# Fitting a Nanobody to a Cold-Shock Protein

How can a binder grip a small protein whose surface mixes charged side chains with nonpolar ones? That was the problem posed by the strands and loops of our target, a cold-shock protein from Actinomycetota. Covering nonpolar groups generally pays, but every polar group taken out of water needs a new partner. All the binding outcomes here, like the structures, came from computation, and none was measured.

The target sequence was: MPQGTIKSFDHGTRSGSLVLDDMTEFAYDTATFQASALAELRIGQRVRFDLEGSGDDRRVTNLQLVSL

Our binder, a nanobody, started as: QVQLVESGGGLVQAGGSLRLSCAASGRTSIIDAMGWFRQAPGKEREIVGAILWLLGLTYYADSVRGRVTISRDYAQNTVYLQMNSLKPEDTAVYYCAATEPFPPRSSRDERSYDYWGQGTQVTVSS

Modelled complex:
């Protein structure tokens, strides 16, 4: 299960982006955020997630906070 | 609106070092990432590296990894590119660029950058 860091969270759309340690970036959409059951995400939070699909069209799913 | 101004370019001998600066002004609170790009004559512009403004995470292209360091002075809205062990193939115009956080876009992709400086020439002599 890959891990990353929250880079952005738009409170209006409740969507945003995360980055891997090499600055590879993935967007997460409103549906993915809502499925996480989290109230919000903050820049700098560590998360784990799945990627569905293949190639450049991979979609972030199963977004979870990583415990300290 | 963000304005970017590069400085520090010039002529340097192979094996030497050079530090470029990029000062940002205007609505700097909207900056998500700062990147350094370069374009040699007759070649496509390429990324040198990038830094996430708030998180401080850095990326370097393979062609320069181990020879460059990007750092930021958040209080002065300035990003630096330290280049060491310079080679003649590093000769190029170097550009500073910046992204906004939305819509989410890769800071490693030139197409994500909304604001660009005028460029500064770096010439590395053999």
């Amino acid at each position: 299960m890959p891990q990353g860091t929250i880079k952005s969270f738009d409170h209006g759309t409740r969507s945003g982006s995360l980055v891997l340690d090499d600055m590879t970036e993935f967007a997460y959409d409103t549906a993915t955020f809502q499925a996480s059951a989290l109230a919000e995400l903050r820049i700098g939070q560590r998360v784990r997630f799945d990627l569905e699909g293949s190639g450049d069209d991979r979609r972030v799913t199963n977004l979870q906070l990583v415990s300290l | 609106q963000v304005q970017l101004v590069e400085s520090g370019g010039g002529l340097v001998q192979a094996g030497g070092s050079l530090r470029l600066s990029c000062a940002a002004s205007g609505r700097t609170s909207i900056i998500d990432a700062m990147g350094w790009f370069r374009q040699a004559p007759g070649k496509e512009r390429e990324i040198v590296g990038a830094i996430l403004w708030l998180l401080g995470l850095t990326y370097y292209a393979d062609s320069v990894r181990g020879r460059v360091t990007i750092s930021r002075d958040y209080a002065q809205n300035t990003v630096y590119l330290q280049m060491n062990s310079l080679k003649p193939e590093d000769t190029a115009v170097y550009y500073c660029a910046a992204t906004e956080p939305f819509p989410p876009r890769s800071s490693r992709d030139e197409r994500s950058y909304d604001y660009w400086g005028q460029g500064t020439q770096v010439t590395v002599s053999s």

Residues were numbered sequentially along each chain, without an antibody numbering scheme. At the start, the binder's CDR1 loop formed a salt bridge to target Lys7, and CDR2 covered a patch including target Val19, Met23 and Ile43. CDR3 reached from around target Phe9 to target Asp22. Each candidate was made from, and compared with, the best design so far, which we'll call the working design.

## 1. Leu54Glu + Arg105Lys

We began with binder Leu54, which grazed target Ile43, and binder Arg105, which grazed target Glu25. With Leu54Glu + Arg105Lys, predicted binding was essentially unchanged, and the starting design stayed. The glutamate settled against target Ile43 while the lysine remained marginal, so closer contact alone brought no evident benefit.

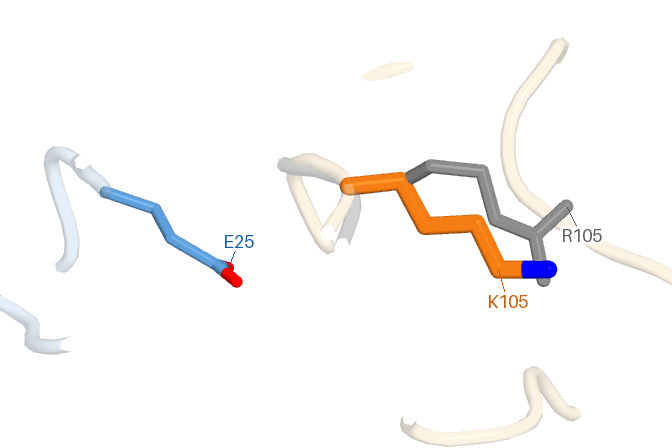
Arg105Lys is shown near target Glu25, with the old side chain gray, the new one orange and the target's residues blue. Dashes in these pictures mark polar contacts in a single prediction; a bond that most other predictions lack is treated as absent in the text.

## 2. Ser107Phe

Binder Ser107, in CDR3, only brushed target Met23 and Glu25. Ser107Phe brought a predicted gain and became the working design. The phenylalanine lay against target Lys7, Val19, Met23 and Glu25, and its backbone hydrogen-bonded to that of Met23. The ring probably buried nonpolar surface, including the carbon stems of the charged residues.

The surroundings shifted too. Binder Arg105 gained a backbone hydrogen bond with target Glu25, binder Leu57 moved from target Met23 to Thr5, and binder Asp32 and Leu52 lost their packing against target Lys7.

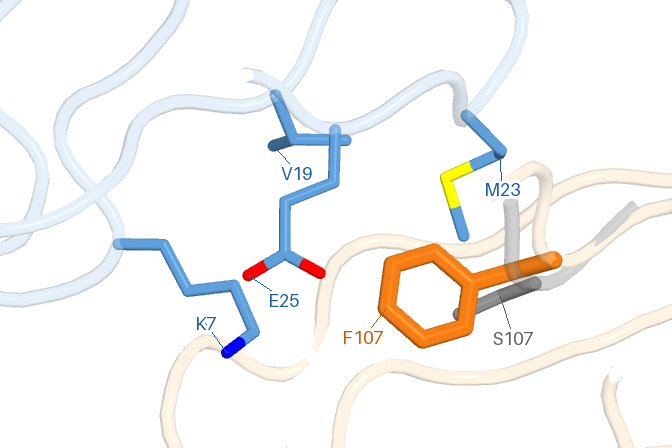
Ser107Phe is shown among target Lys7, Val19, Met23 and Glu25, with the old binder laid onto the new pose.

## 3. Leu54Glu + Phe107Ser

Binder Leu54 now had no lasting contact, while binder Phe107 covered the patch around target Met23. Leu54Glu + Phe107Ser gave a predicted loss, and the binder could not be placed reliably. Removing the ring was the likelier cause, since Leu54Glu had been tolerated in candidate 1.

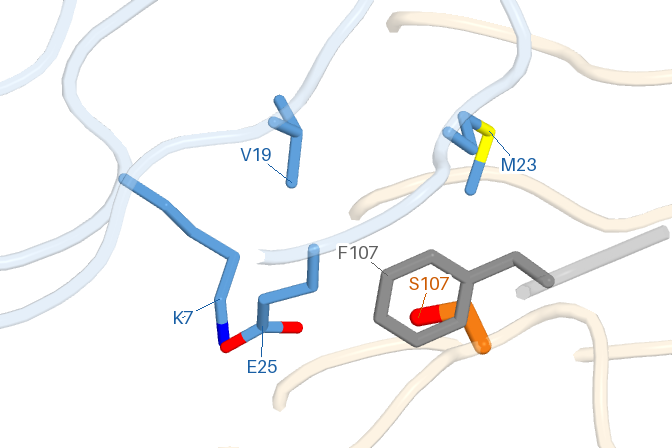
Phe107Ser is shown with target Lys7, Val19, Met23 and Glu25.

## 4. Phe107His

Phe107His put a smaller, polar ring where the binder met target Lys7, Val19, Met23 and Glu25. The result was a predicted loss. Histidine kept the packing and backbone bond with target Met23 and hydrogen-bonded to Glu25, but no longer lay against Lys7 or Val19. Broad nonpolar coverage was apparently worth more here than an added hydrogen bond.

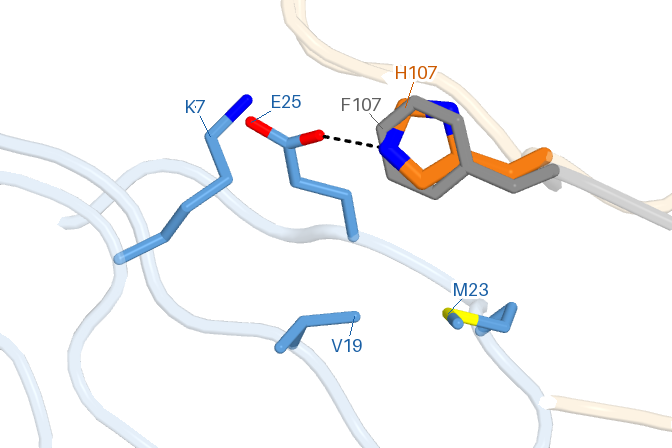
Phe107His appears beside target Lys7, Val19, Met23 and Glu25.

## 5. Ser106Asn + Phe107Ile

Binder Ser106 skimmed target Met23 and Thr24, next to the patch under binder Phe107. Ser106Asn + Phe107Ile led to a predicted loss, with no dependable structure for the complex. Branched isoleucine may have been a poor substitute for a flat ring, although this candidate did not separate the mutations.

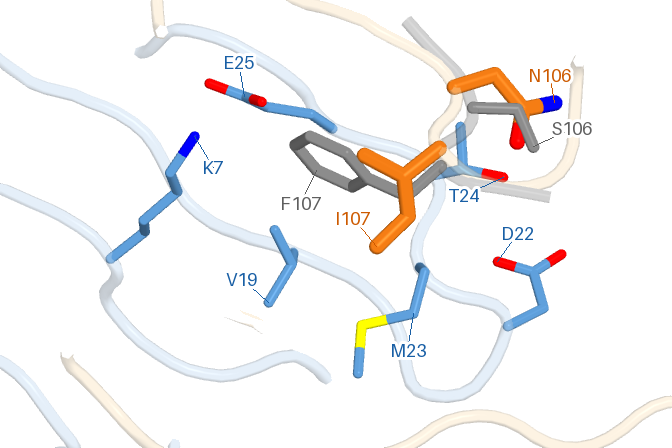
Ser106Asn + Phe107Ile is shown with target Lys7, Val19 and Asp22 through Glu25.

## 6. Leu54Phe

Leu54Phe enlarged a binder CDR2 residue that had no steady hold on the target. Predicted binding stayed about level, so the mutation was dropped. The phenylalanine found no lasting partner either, suggesting that a ring helped only where it had surface to cover.

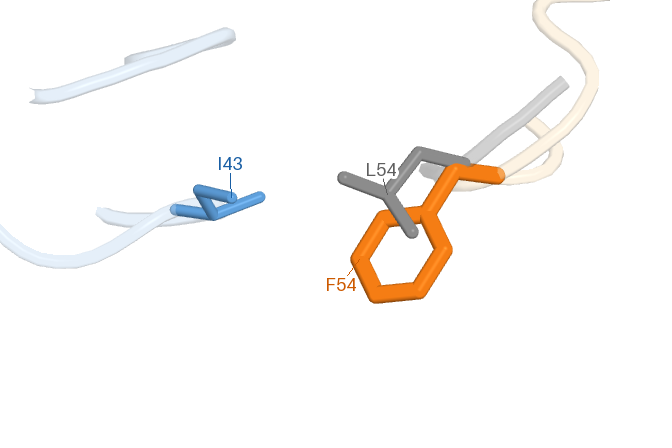
Leu54Phe is shown with target Ile43.

## 7. Tyr59Leu + Arg108His

Binder Tyr59 rested on target Met23, while binder Arg108 lay against target Asp22 and hydrogen-bonded to its backbone. Tyr59Leu + Arg108His produced a predicted loss. Leucine touched target Asp22 and Met23, and histidine kept the hydrogen bond but lost the packing. Giving up a long, positive side chain beside an acidic loop may have hurt, but so may losing the tyrosine.

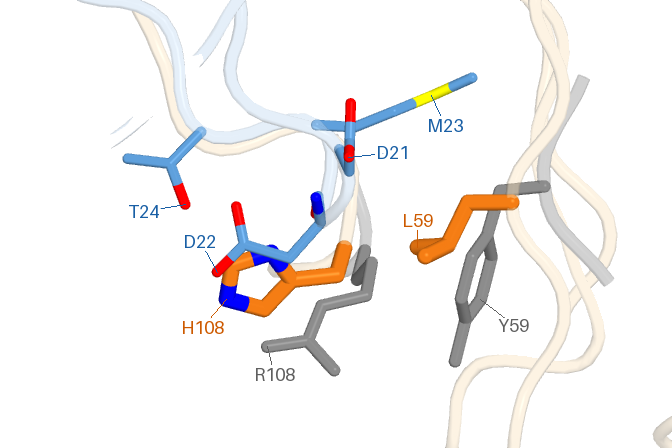
Tyr59Leu + Arg108His appears with target Asp21, Asp22, Met23 and Thr24.

## 8. Pro104Ala + Ser106Ala

Pro104Ala + Ser106Ala trimmed lightly engaged binder residues, the proline near target Glu25 and Phe26 and the serine near target Met23 and Thr24. A predicted loss followed, and the binding arrangement became uncertain. Such faint contacts did not explain it, though the proline might have helped hold CDR3 in shape.

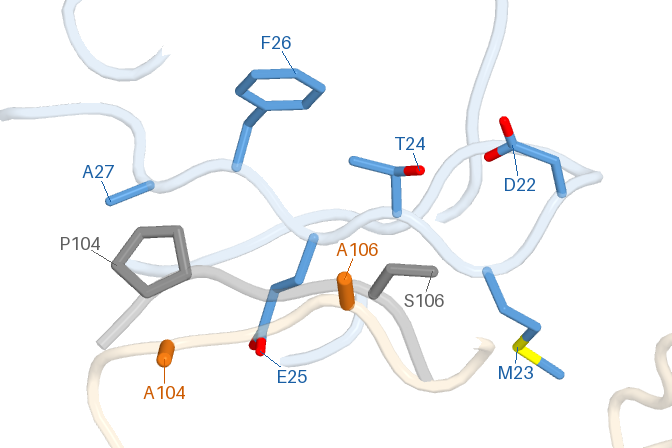
Pro104Ala + Ser106Ala is shown along target Asp22 through Ala27.

## 9. Asp32Glu

In CDR1, binder Asp32 formed a salt bridge with target Lys7 while sitting near the like charge of target Glu25. Asp32Glu, which added a methylene group, came out as a predicted loss. No trustworthy complex emerged, but the result suggested that the placement of the charge mattered.

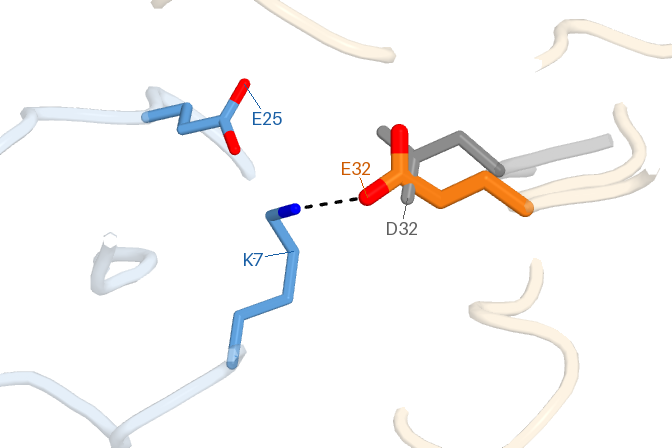
Asp32Glu is shown with target Lys7 and Glu25.

## 10. Pro103Arg + Arg105Asp

Binder Pro103 just reached target Glu25, which binder Arg105 held through a salt bridge and a hydrogen bond between backbones. Pro103Arg + Arg105Asp caused a large predicted loss and left the binder without a reliable position. Aspartate would plausibly have repelled that glutamate, and removing the proline could also have disturbed the loop.

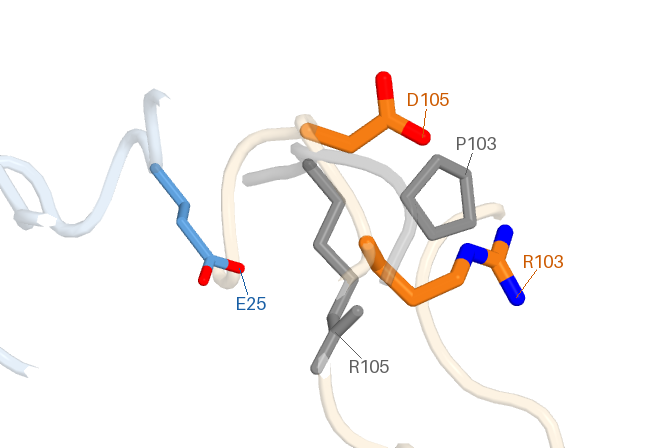
Pro103Arg + Arg105Asp appears beside target Glu25.

## 11. Ser106Asp

Ser106Asp placed a charge where the binder's serine lightly touched target Met23 and Thr24. The prediction hardly moved, and the working design was kept. Aspartate leaned on target Thr24 and binder Tyr59 reached target Asp22, while binder Phe107 lost contact with target Lys7. These small changes may have cancelled out.

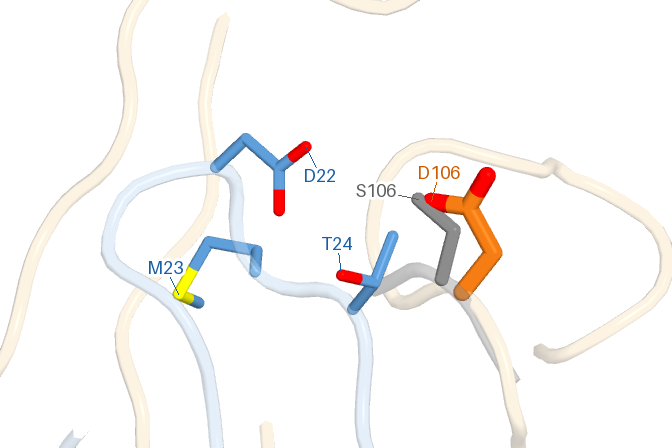
Ser106Asp is shown with target Asp22, Met23 and Thr24.

## 12. Leu54Met

Binder Leu54 still lacked a steady partner when Leu54Met made it more flexible. There was no appreciable predicted change, and leucine stayed. Methionine made no lasting contact either, although binder Tyr59 again reached target Asp22. Position 54 seemed to lie outside the useful interface.

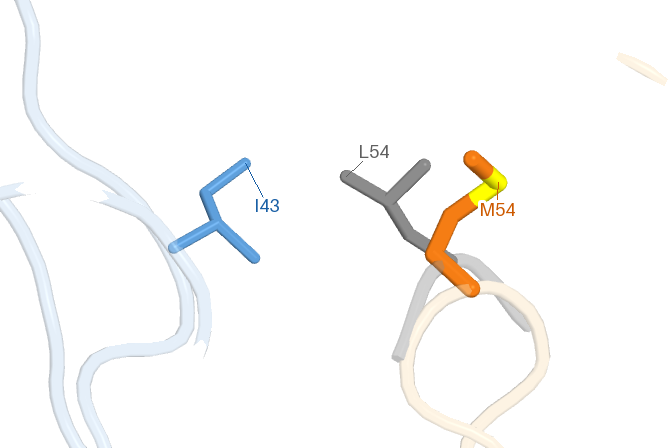
Leu54Met appears with target Ile43.

## 13. Ser106Gly + Phe107His

Ser106Gly + Phe107His altered both the binder serine bordering target Thr24 and the ring covering the target's Met23 patch. We saw a predicted loss, without a well-defined complex. Histidine alone had already been unfavorable, so any extra cost from glycine's flexibility remained unknown.

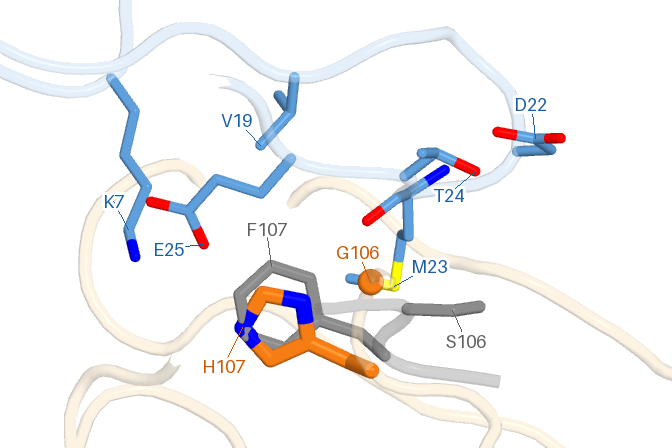
Ser106Gly + Phe107His is shown with target Lys7, Val19 and Asp22 through Glu25.

## 14. Leu52Trp + Leu55Ile

In CDR2, binder Leu52 sat against target Val19 and Met23, and binder Leu55 against target Lys7 and Ile43. For Leu52Trp + Leu55Ile, the predicted loss was large, and no convincing arrangement was found. Tryptophan may have crowded an occupied space, or isoleucine's branching may have spoiled the neighboring fit.

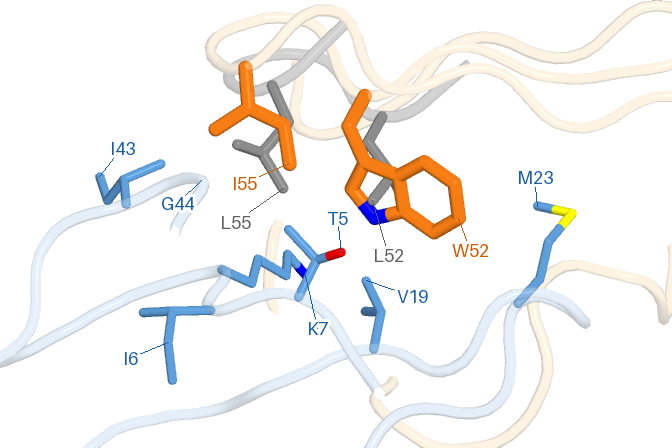
Leu52Trp + Leu55Ile appears among target Thr5, Ile6, Lys7, Val19, Met23, Ile43 and Gly44.

## 15. Ser106Pro + Arg108Asn

The binder's ring was flanked by Ser106, brushing target Met23 and Thr24, and Arg108, hydrogen-bonded to target Asp22. Ser106Pro + Arg108Asn resulted in a large predicted loss, with the complex too uncertain to read. Proline could have distorted the nearby backbone pairing, and asparagine lacked arginine's reach and charge. Neither could be singled out.

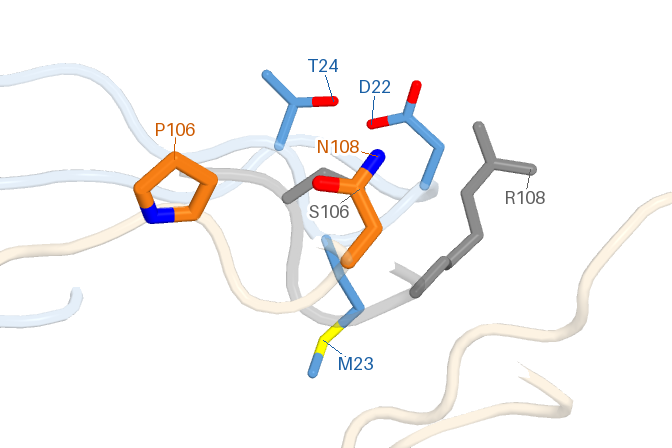
Ser106Pro + Arg108Asn is shown with target Asp22, Met23 and Thr24.

## 16. Leu57Gln

Binder Leu57 rested against target Thr5, and Leu57Gln replaced it with a polar amide. This was a predicted gain, and it joined Ser107Phe in the working design. Glutamine hydrogen-bonded to the backbone of target Leu20 and lay against Met23, while binder Leu55 took over the contact with target Thr5. The likely advantage was satisfying a backbone polar group while preserving nonpolar packing.

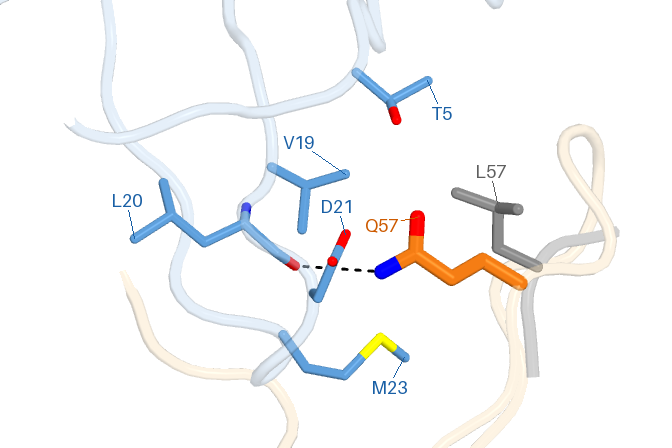
Leu57Gln is shown with target Thr5, Val19, Leu20, Asp21 and Met23.

## 17. Phe102Gly + Ser106Asn

Binder Phe102 only grazed target Glu25, as binder Ser106 did target Met23 and Thr24. Phe102Gly + Ser106Asn gave a predicted gain, and both mutations were carried forward. Glycine made no steady contact, and asparagine merely skimmed target Asp22 through Thr24.

Elsewhere, binder Pro104 settled onto target Phe26 and Ala27, and binder Tyr59 onto target Asp22. Binder Asp32 no longer sat close to target Glu25, though binder Phe107 lost target Val19. CDR3 had probably reseated itself, but neither mutation could take the credit alone.

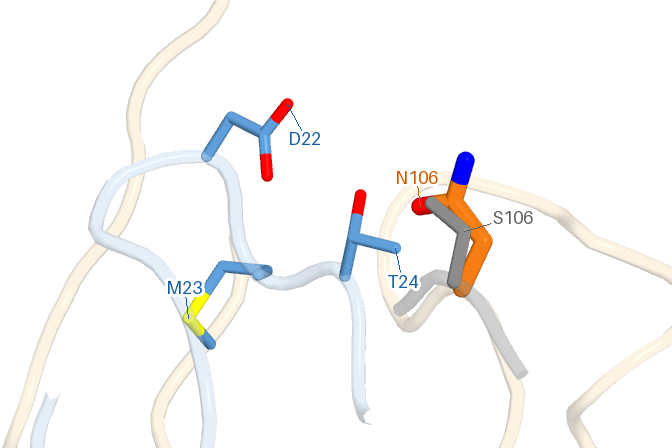
Ser106Asn appears beside target Asp22, Met23 and Thr24.

## 18. Ile31Leu

Binder Ile31, in CDR1, had no persistent contact with the target. Ile31Leu was neutral in the prediction and was not kept. Leucine found no partner either, which probably explained the indifference, although binder Asp32 again came near target Glu25.

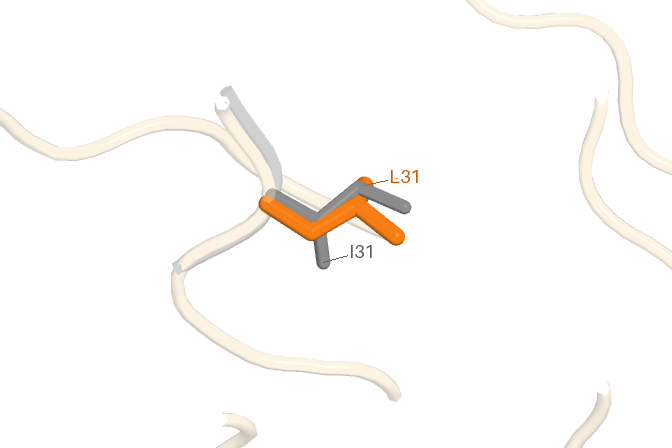
Ile31Leu is shown with no target residue close enough to draw.

## 19. Asp32Leu

Asp32Leu put a nonpolar side chain where the binder formed its salt bridge with target Lys7. The outcome was a large predicted loss, and the binder could not be positioned with confidence. Together with Asp32Glu, this suggested that the site needed both a negative charge and aspartate's short reach.

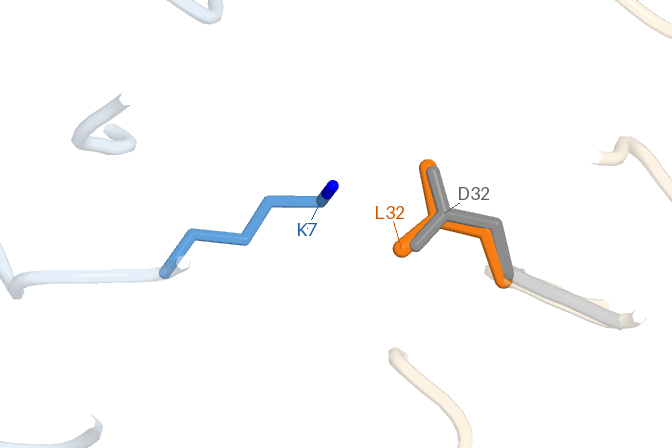
Asp32Leu is shown near target Lys7, with the variant laid onto the earlier design's pose.

## What the target asked of a binder

The best design was candidate 17, carrying Leu57Gln + Phe102Gly + Ser106Asn + Ser107Phe. It showed a large predicted gain over the start, with an interface modelled at moderate confidence.

Its sequence was: QVQLVESGGGLVQAGGSLRLSCAASGRTSIIDAMGWFRQAPGKEREIVGAILWLLGQTYYADSVRGRVTISRDYAQNTVYLQMNSLKPEDTAVYYCAATEPGPPRNFRDERSYDYWGQGTQVTVSS

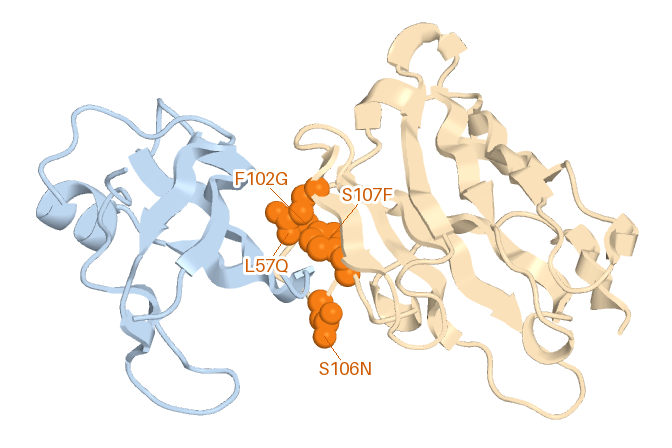
The whole final complex is shown with the target pale blue, the binder pale orange and the side chains that differ from the start as orange spheres.

So what did the predictions favor? At the center, they favored a flat, nonpolar ring at binder position 107, over target Met23, with the backbones of binder residues 105 and 107 paired to the target's strand. At binder position 57, they preferred glutamine, which could both pack and bond to the backbone of target Leu20. At binder position 32, they preferred a short acid facing target Lys7.

Paired mutations gave less direct support for keeping binder Leu52, Leu55 and Tyr59 on the nonpolar surface, binder Pro104 against the strand, and binder Arg105 and Arg108 near target Glu25 and Asp22, respectively. Glycine and asparagine at binder positions 102 and 106 were favored together, while the mutations at 31 and 54 offered little.

The predictions argued against a small or polar replacement for binder Phe107, and against lengthening or neutralizing binder Asp32. More tentatively, they warned against bulk at binder position 52, an acid at 105, and adding or removing prolines in CDR3.